Our target is a DUF2147 domain-containing protein: MKILINLFGIGFILLFSHFYKTESSSVEGMWLTADKLSKIQIYEENGKYHGKIAWLKQPSVNGKPVLDTKNQDESLRNKPMLGLVLLKNFIAESKNTWRNGTIYDPRSGKTYDCILTLKNSNTLDVRGYIGKPIFGKSVTFTRE

Our starting binder is a 112-residue nanobody: EVQLVESGGGLVQAGGSLRLSCVASGITLENDIVAWYRQPPGNERDWVATIKGDKTGYADSVKGRFTVSRDNAKNTLYLQMNSLEPEDTATYYCWDFDNAIWGQGTLVTVSS

Modelled complex:
């Protein structure tokens, strides 16, 4: 797939680049979680990177949306899991590493410090840790 | 069934010491990342200390006063708390990172 569109000088070439996303050298995009039960959309906002649940394999139970019921803030427990921002405030450290962010685990209501590392264009290492990175675990997300 | 059970909390005078225990059943702590957290009244749970294998780490507020350890034969995590201050008053929780499970907590009250 070619990027053939120049919107400012050659409309034909830039038009095709509008239809085809550049192969990402960044963490942005849609990522399937290791358990394959959700997809996380990672996006940039004001120089920081975040991630929200954009898709759930099972978004509803008995006709009701799955909610963030384990949240330690009682006022948030009635909010839907779909659309929940669980990756917050990451800052690019290098071409393949984002640091200083957090990951929220809705299964436990616990927030961890987190490092994101692109192993390649389609593989993201997500390391949640306590205190220091050595006290952590990694899971792998795969690009959609 | 998997559970963590904390004990050893109580009332202690400032400057005193307590030893907390967290006994695990249904899992083995030896190779897990296991941590102590505390929740002061009206506040969120704060990280206190972590152990992984022979490596330990501490929050700045407790460094030098608290020691985390593990007895693998008893499948038990400990927190030795020395030089206790009223600000150490909290419910203390054991957390197993590998199994994503909390204990029920043990209350520590430090009086001045």
């Amino acid at each position: 797939m070619k990027i053939l569109i120049n919107l400012f000088g050659i409309g034909f070439i830039l038009l095709f680049s509008h239809f085809y996303k550049t192969e990402s050298s960044s963490v942005e995009g849609m990522w399937l979680t290791a358990d394959k039960l959700s997809k996380i959309q990672i996006y940039e906002e004001n120089g920081k990177y975040h991630g929200k649940i954009a898709w759930l394999k099972q978004p509803s139970v008995n006709g009701k949306p799955v909610l963030d019921t384990k949240n330690q803030d009682e006022s948030l427990r009635n909010k839907p899991m779909l659309g929940l921002v669980l990756l917050k405030n990451f800052i690019a450290e290098s071409k393949n590493t984002w640091r200083n962010g957090t990951i929220y685990d809705p299964r436990s209501g616990k927030t961890y410090d987190c490092i994101l590392t692109l192993k390649n264009s389609n593989t993201l290492d997500v390391r949640g840790y306590i205190g220091k990175p050595i006290f952590g675990k990694s899971v792998t997300f795969t690009r959609e | 069934e998997v559970q963590l059970v904390e004990s050893g909390g109580g009332l202690v005078q400032a400057g005193g010491s307590l030893r907390l225990s967290c006994v695990a059943s249904g899992i083995t702590l030896e190779n897990d990342i296991v941590a102590w957290y505390r929740q002061p009244p009206g506040n969120e749970r704060d990280w206190v200390a972590t152990i992984k294998g022979d490596k330990t780490g501490y929050a700045d507020s407790v460094k030098g006063r608290f020691t985390v350890s593990r007895d693998n034969a008893k499948n038990t995590l400990y927190l030795q708390m020395n030089s206790l201050e009223p600000e150490d008053t909290a419910t203390y929780y054991c957390w197993d990172f590998d199994n994503a499970i909390w204990g029920q907590g043990t209350l520590v009250t430090v009086s001045s």

Let's begin with the site, numbering each chain sequentially rather than by an antibody scheme. A target loop carries three hydrophobic residues, Ile130, Ile134 and Phe135, while neighbouring strands supply Lys110, Tyr112, Gly136 and Lys137.

The binder surrounds Phe135 with Ile33 from CDR1 and Thr50, Lys52 and Lys55 from CDR2. Its CDR3 residues Trp95 and Phe97 meet target Tyr112. From its framework, Tyr37 and Trp102 reach target Lys110, and Trp47 lies against target Ile130 and Gly131.

Every structure and binding outcome here is a computer prediction, with nothing measured. We compare each trial with the best design so far, which we call the baseline.

## Trial 1: I33V

The predicted grip of the I33V variant on the target loosens. In the baseline, this CDR1 isoleucine rests against target Phe135 and Gly136. Valine is just one carbon smaller, yet the variant has no reliable bound pose. That carbon may fill useful space, but we have no new contacts to check the idea against. We keep Ile33.

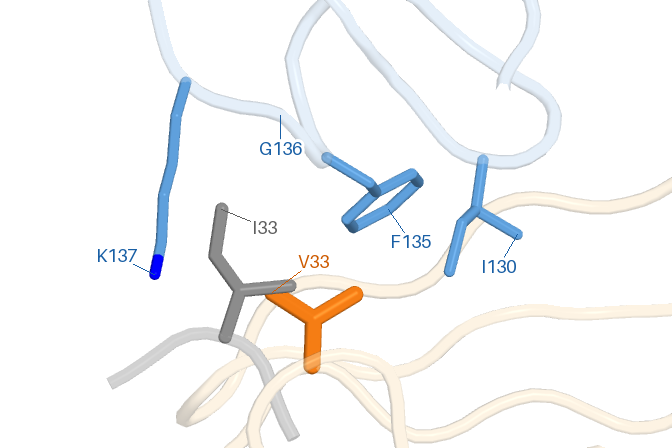
I33V, with the old side chain in gray, the new one in orange, and target Ile130, Phe135, Gly136 and Lys137 in blue. Here and below, any dashes link polar atoms that lie close in one sampled model; the text counts only contacts that most of the models share.

## Trial 2: T56L

With T56L, computed binding comes out about equal to the baseline. Threonine at this CDR2 position only grazes target Phe135, and so does leucine, so the added hydrophobic surface seems to go unused. Elsewhere, binder Lys63 comes near target Lys132, bringing two positive charges together. Thr56 stays.

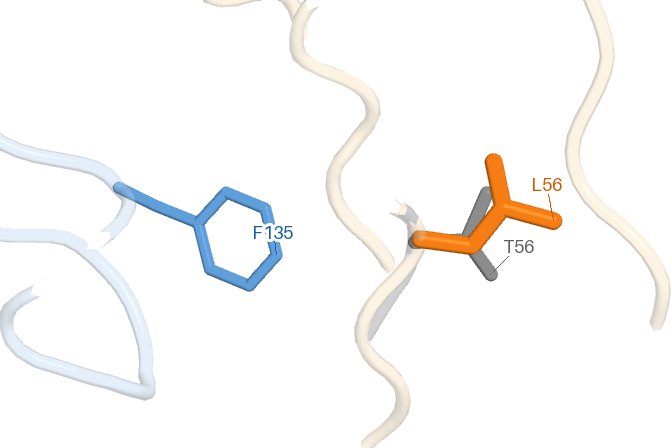
T56L beside target Phe135.

## Trial 3: G57W

The G57W variant is one to drop: it is predicted to bind the target worse. Gly57, in CDR2, makes only glancing contact with target Phe135. With tryptophan there, the binder cannot be placed with confidence. We have gone from the smallest residue to the largest, and there may simply be too little room.

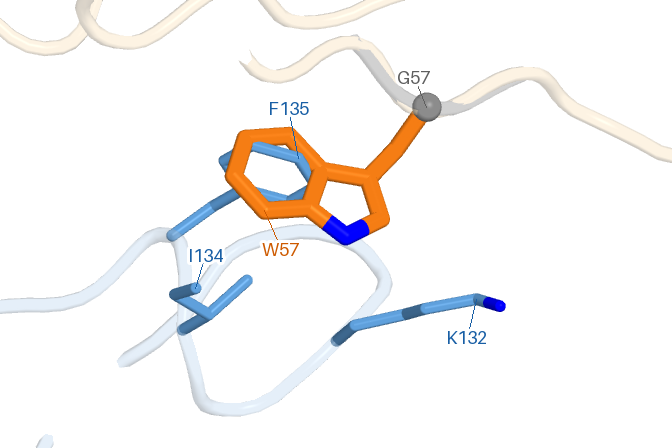
G57W laid onto the baseline's pose, with target Lys132, Ile134 and Phe135.

## Trial 4: G57E

With G57E, predicted binding weakens. You might expect a glutamate to pair with nearby target Lys132, but no dependable pose emerges. Where glycine just brushes target Phe135, a long, charged side chain may be hard both to fit and to keep hydrated. We retain the glycine.

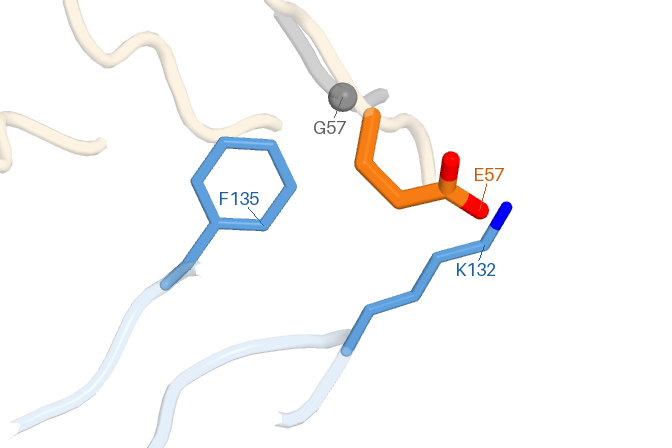
G57E near target Lys132 and Phe135.

## Trial 5: K52P

The modelled grip of the K52P variant loosens. Lys52 of CDR2 leans on target Phe135, a reminder that lysine has a hydrocarbon stem as well as a charge. Proline removes that reach and restricts the backbone. Either could explain why the variant's pose is uncertain, and we stay with lysine.

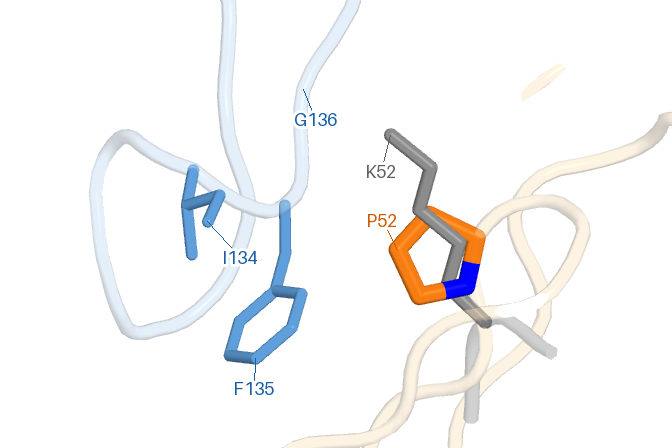
K52P with target Ile134, Phe135 and Gly136.

## Trial 6: T50N

With T50N, predicted binding comes out roughly level with the baseline. Thr50 of CDR2 sits against target Phe135. Asparagine keeps that contact and adds a hydrogen bond to the backbone of target Ile130. Why no gain? A polar group gives up bonds to water when it is buried, and the new bond may only repay that cost. The baseline is unchanged.

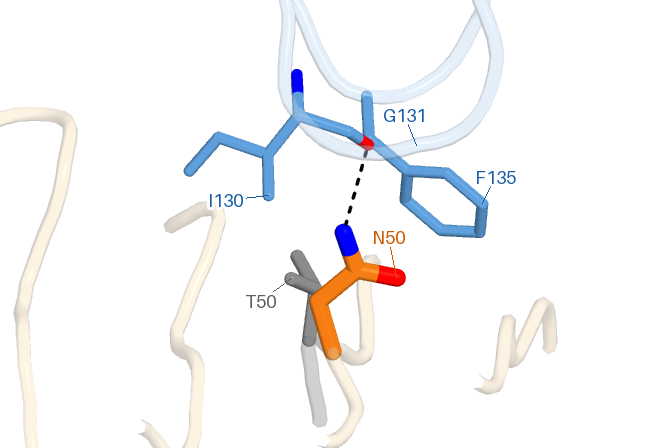
T50N with target Ile130, Gly131 and Phe135.

## Trial 7: T50V

The T50V variant is a keeper, predicted to bind the target far better. Valine has nearly the shape of threonine, with a methyl in place of the hydroxyl, and it contacts target Ile130 as well as Phe135. The likely lesson is that this space between two hydrophobic residues suits a small nonpolar side chain.

CDR3 responds too: binder Asp98 now touches target Lys137, while binder Phe97 loses contact with target Ile130. We carry Val50 forward.

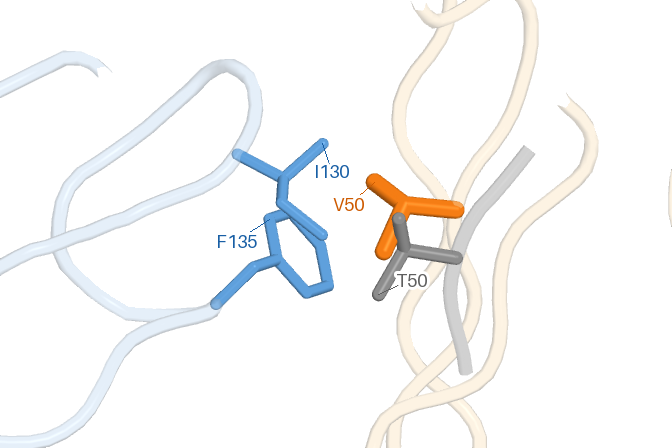
T50V beside target Ile130 and Phe135.

## Trial 8: I33L

With I33L, computed binding weakens. Leucine meets the same target residues as isoleucine, Phe135 and Gly136, but binder Lys52 loses a hydrogen bond to the backbone of target Ile134. Moving the side chain's branch may disturb the neighbouring fit. Together with the valine result, this suggests that isoleucine's exact shape matters, and we keep it.

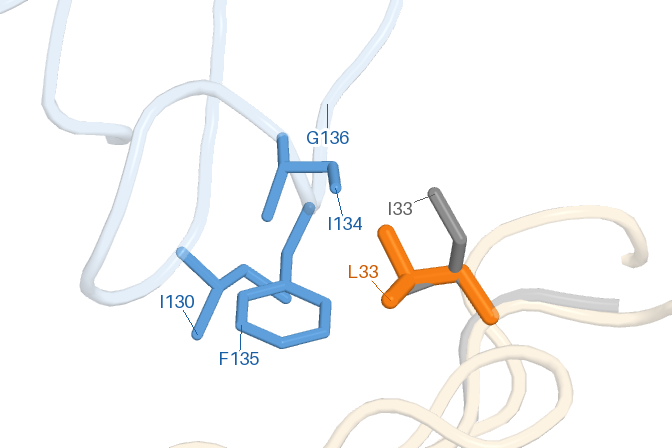
I33L with target Ile130, Ile134, Phe135 and Gly136.

## Trial 9: K55T

The predicted grip of the K55T variant neither tightens nor loosens. Lys55 of CDR2 spans target Ile134 and Phe135, whereas the shorter threonine reaches only Phe135. Meanwhile, binder Phe97 regains its contact with target Ile130. Loss and gain may cancel, and Lys55 remains.

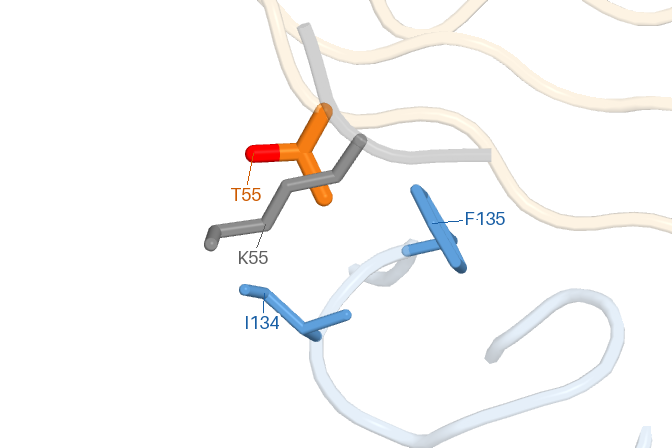
K55T next to target Ile134 and Phe135.

## Trial 10: V50F

With V50F, modelled binding comes out far weaker than for the baseline. Valine nestles against target Ile130 and Phe135, but phenylalanine leaves us without a trustworthy pose. Both are hydrophobic, so size is the likely problem: the ring probably overfills a space that accepts threonine, asparagine and valine. Val50 stays.

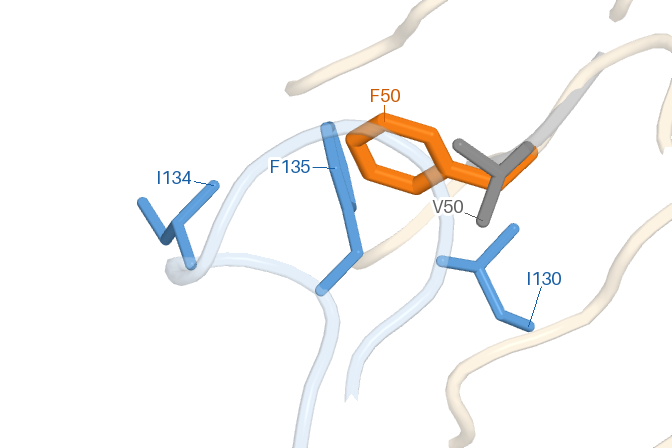
V50F laid onto the baseline's pose, with target Ile130, Ile134 and Phe135.

## Trial 11: F97W

The F97W variant is one to keep: it is expected to bind the target better. Phe97 of CDR3 contacts target Tyr112, Gly136 and Lys137. Tryptophan preserves those contacts, extends across target Gly128, Tyr129 and Ile130, and forms a hydrogen bond with Tyr112.

The chemistry offers a plausible reason. Glycines leave the target's backbone open to a broad, flat ring, and the indole has an NH group that phenylalanine lacks. Elsewhere, binder Tyr37 recovers the hydrogen bond to target Lys110 seen in the starting design, and binder Ile33 gains packing against target Lys137 as binder Asp98 loses it. Trp97 joins Val50 in the baseline.

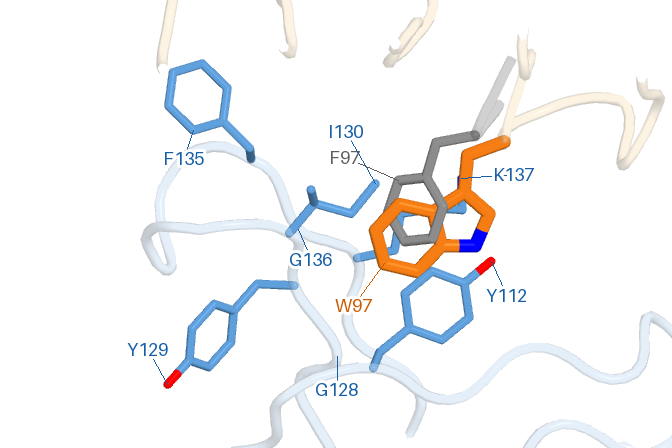
F97W with target Tyr112, Gly128, Tyr129, Ile130, Phe135, Gly136 and Lys137.

## Trial 12: D98E

With D98E, predicted binding holds steady. In the baseline, Asp98 of CDR3 forms a salt bridge with target Lys137. Glutamate, with the same charge on a longer arm, hardly touches that lysine, and binder Ile33 loses its contact with it too. Perhaps the bridge adds little, as is common where water competes for the charges. We keep Asp98.

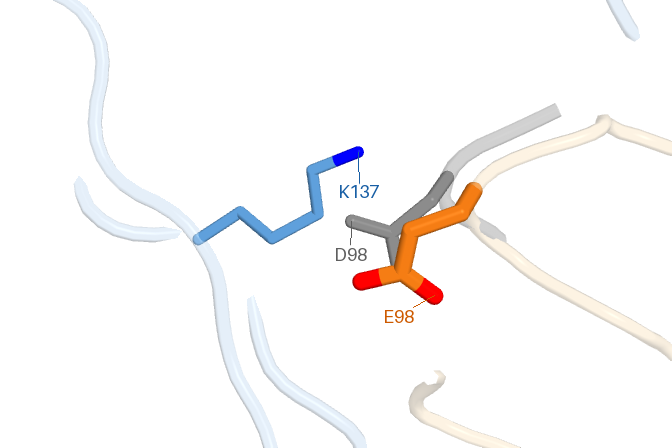
D98E beside target Lys137.

## Trial 13: I51H and G57A

With I51H and G57A together, both in CDR2, the computed grip is neither tighter nor looser. Histidine at 51 skims target Phe135, just as isoleucine does. Alanine at 57 settles against target Lys132 and Phe135, making more contact than glycine. A methyl group apparently fits here, at least alongside His51, but the pair brings no net gain and we do not adopt it.

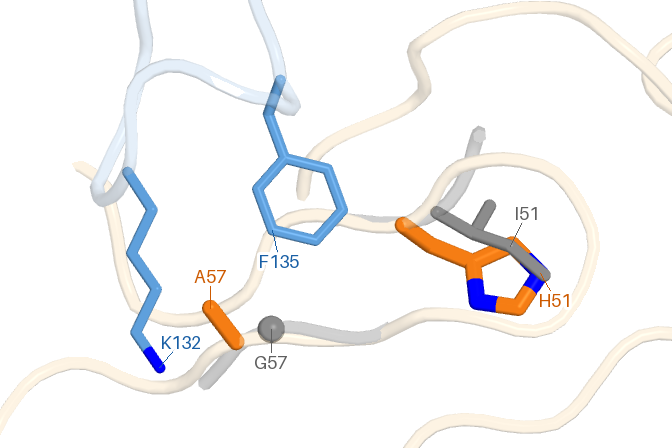
I51H and G57A with target Lys132 and Phe135.

## Trial 14: I51H and A100L

With I51H and A100L, predicted binding comes out stronger than for the baseline. Ala100 of CDR3 has no consistent contact with the target, while the longer leucine reaches target Ser108. At position 51, isoleucine's faint touch on target Phe135 gives way to no lasting contact, and binder Ile33 also loses its packing on Phe135.

Leucine's added reach is a tempting explanation. But neither replacement is tried alone, so the credit belongs to the pair, and both go forward.

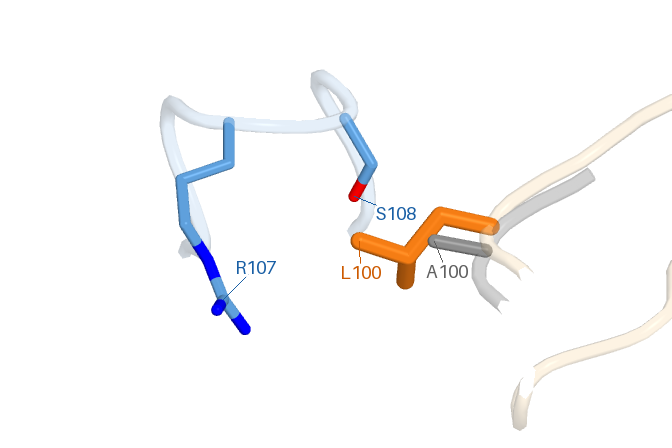
A100L near target Arg107 and Ser108.

## Trial 15: G57Y

We drop the G57Y variant, which is predicted to bind the target far worse. Glycine sits at the very edge of contact with target Phe135, and with tyrosine there is no convincing pose. Since tryptophan and glutamate also lose ground, while alanine is tolerated in its pair, crowding is the simplest inference.

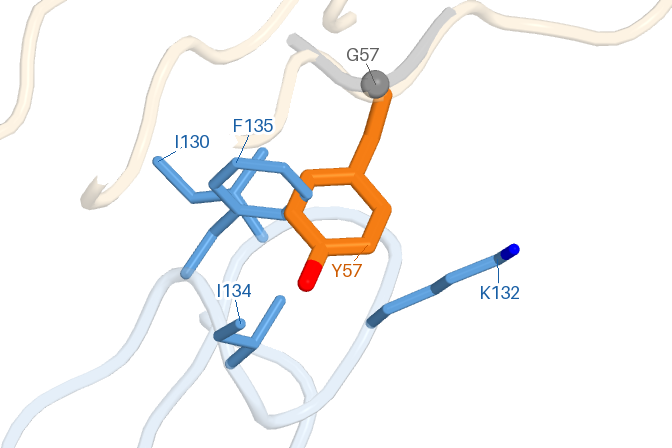
G57Y laid onto the baseline's pose, with target Ile130, Lys132, Ile134 and Phe135.

## What this target wants

The best design carries T50V, I51H, F97W and A100L. Its interface is modelled with confidence, and it is predicted to bind far better than the starting nanobody.

Here is its sequence: EVQLVESGGGLVQAGGSLRLSCVASGITLENDIVAWYRQPPGNERDWVAVHKGDKTGYADSVKGRFTVSRDNAKNTLYLQMNSLEPEDTATYYCWDWDNLIWGQGTLVTVSS

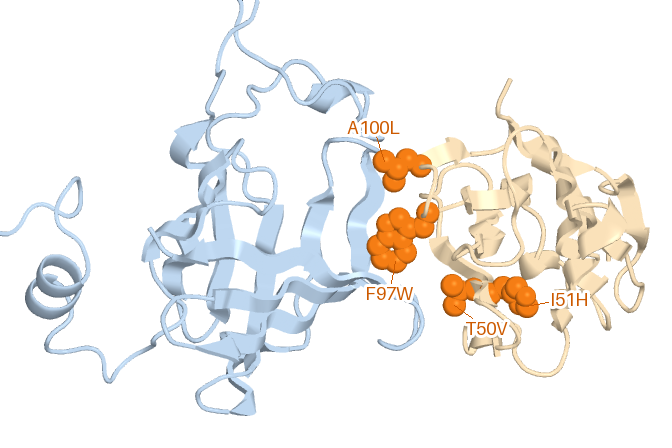
The whole final complex, with the target in pale blue, the binder in pale orange, and the side chains from T50V, I51H, F97W and A100L as orange spheres.

So what do the predictions favor? Above all, they favor a compact hydrophobic side chain at binder position 50, where valine fits against target Ile130 and Phe135. At binder position 97, they favor tryptophan, a broad ring that covers target Gly128 to Ile130 and hydrogen-bonds to Tyr112. They also favor binder Leu100 reaching target Ser108, in company with binder His51.

Around these, keep the binder's Ile33, and its Lys52 against target Phe135. The binder's aromatic residues Tyr37, Trp47, Trp95 and Trp102 also line the interface, though no trial tests them. Positions 55, 56 and 98 accept the replacements tried without benefit.

The predictions argue against an aromatic ring at 50, large or charged side chains at 57, proline at 52, and even close relatives of isoleucine at 33. Around its Phe135, this target appears to want a close nonpolar fit with little extra bulk, and the room to grow seems to lie along the binder's CDR3.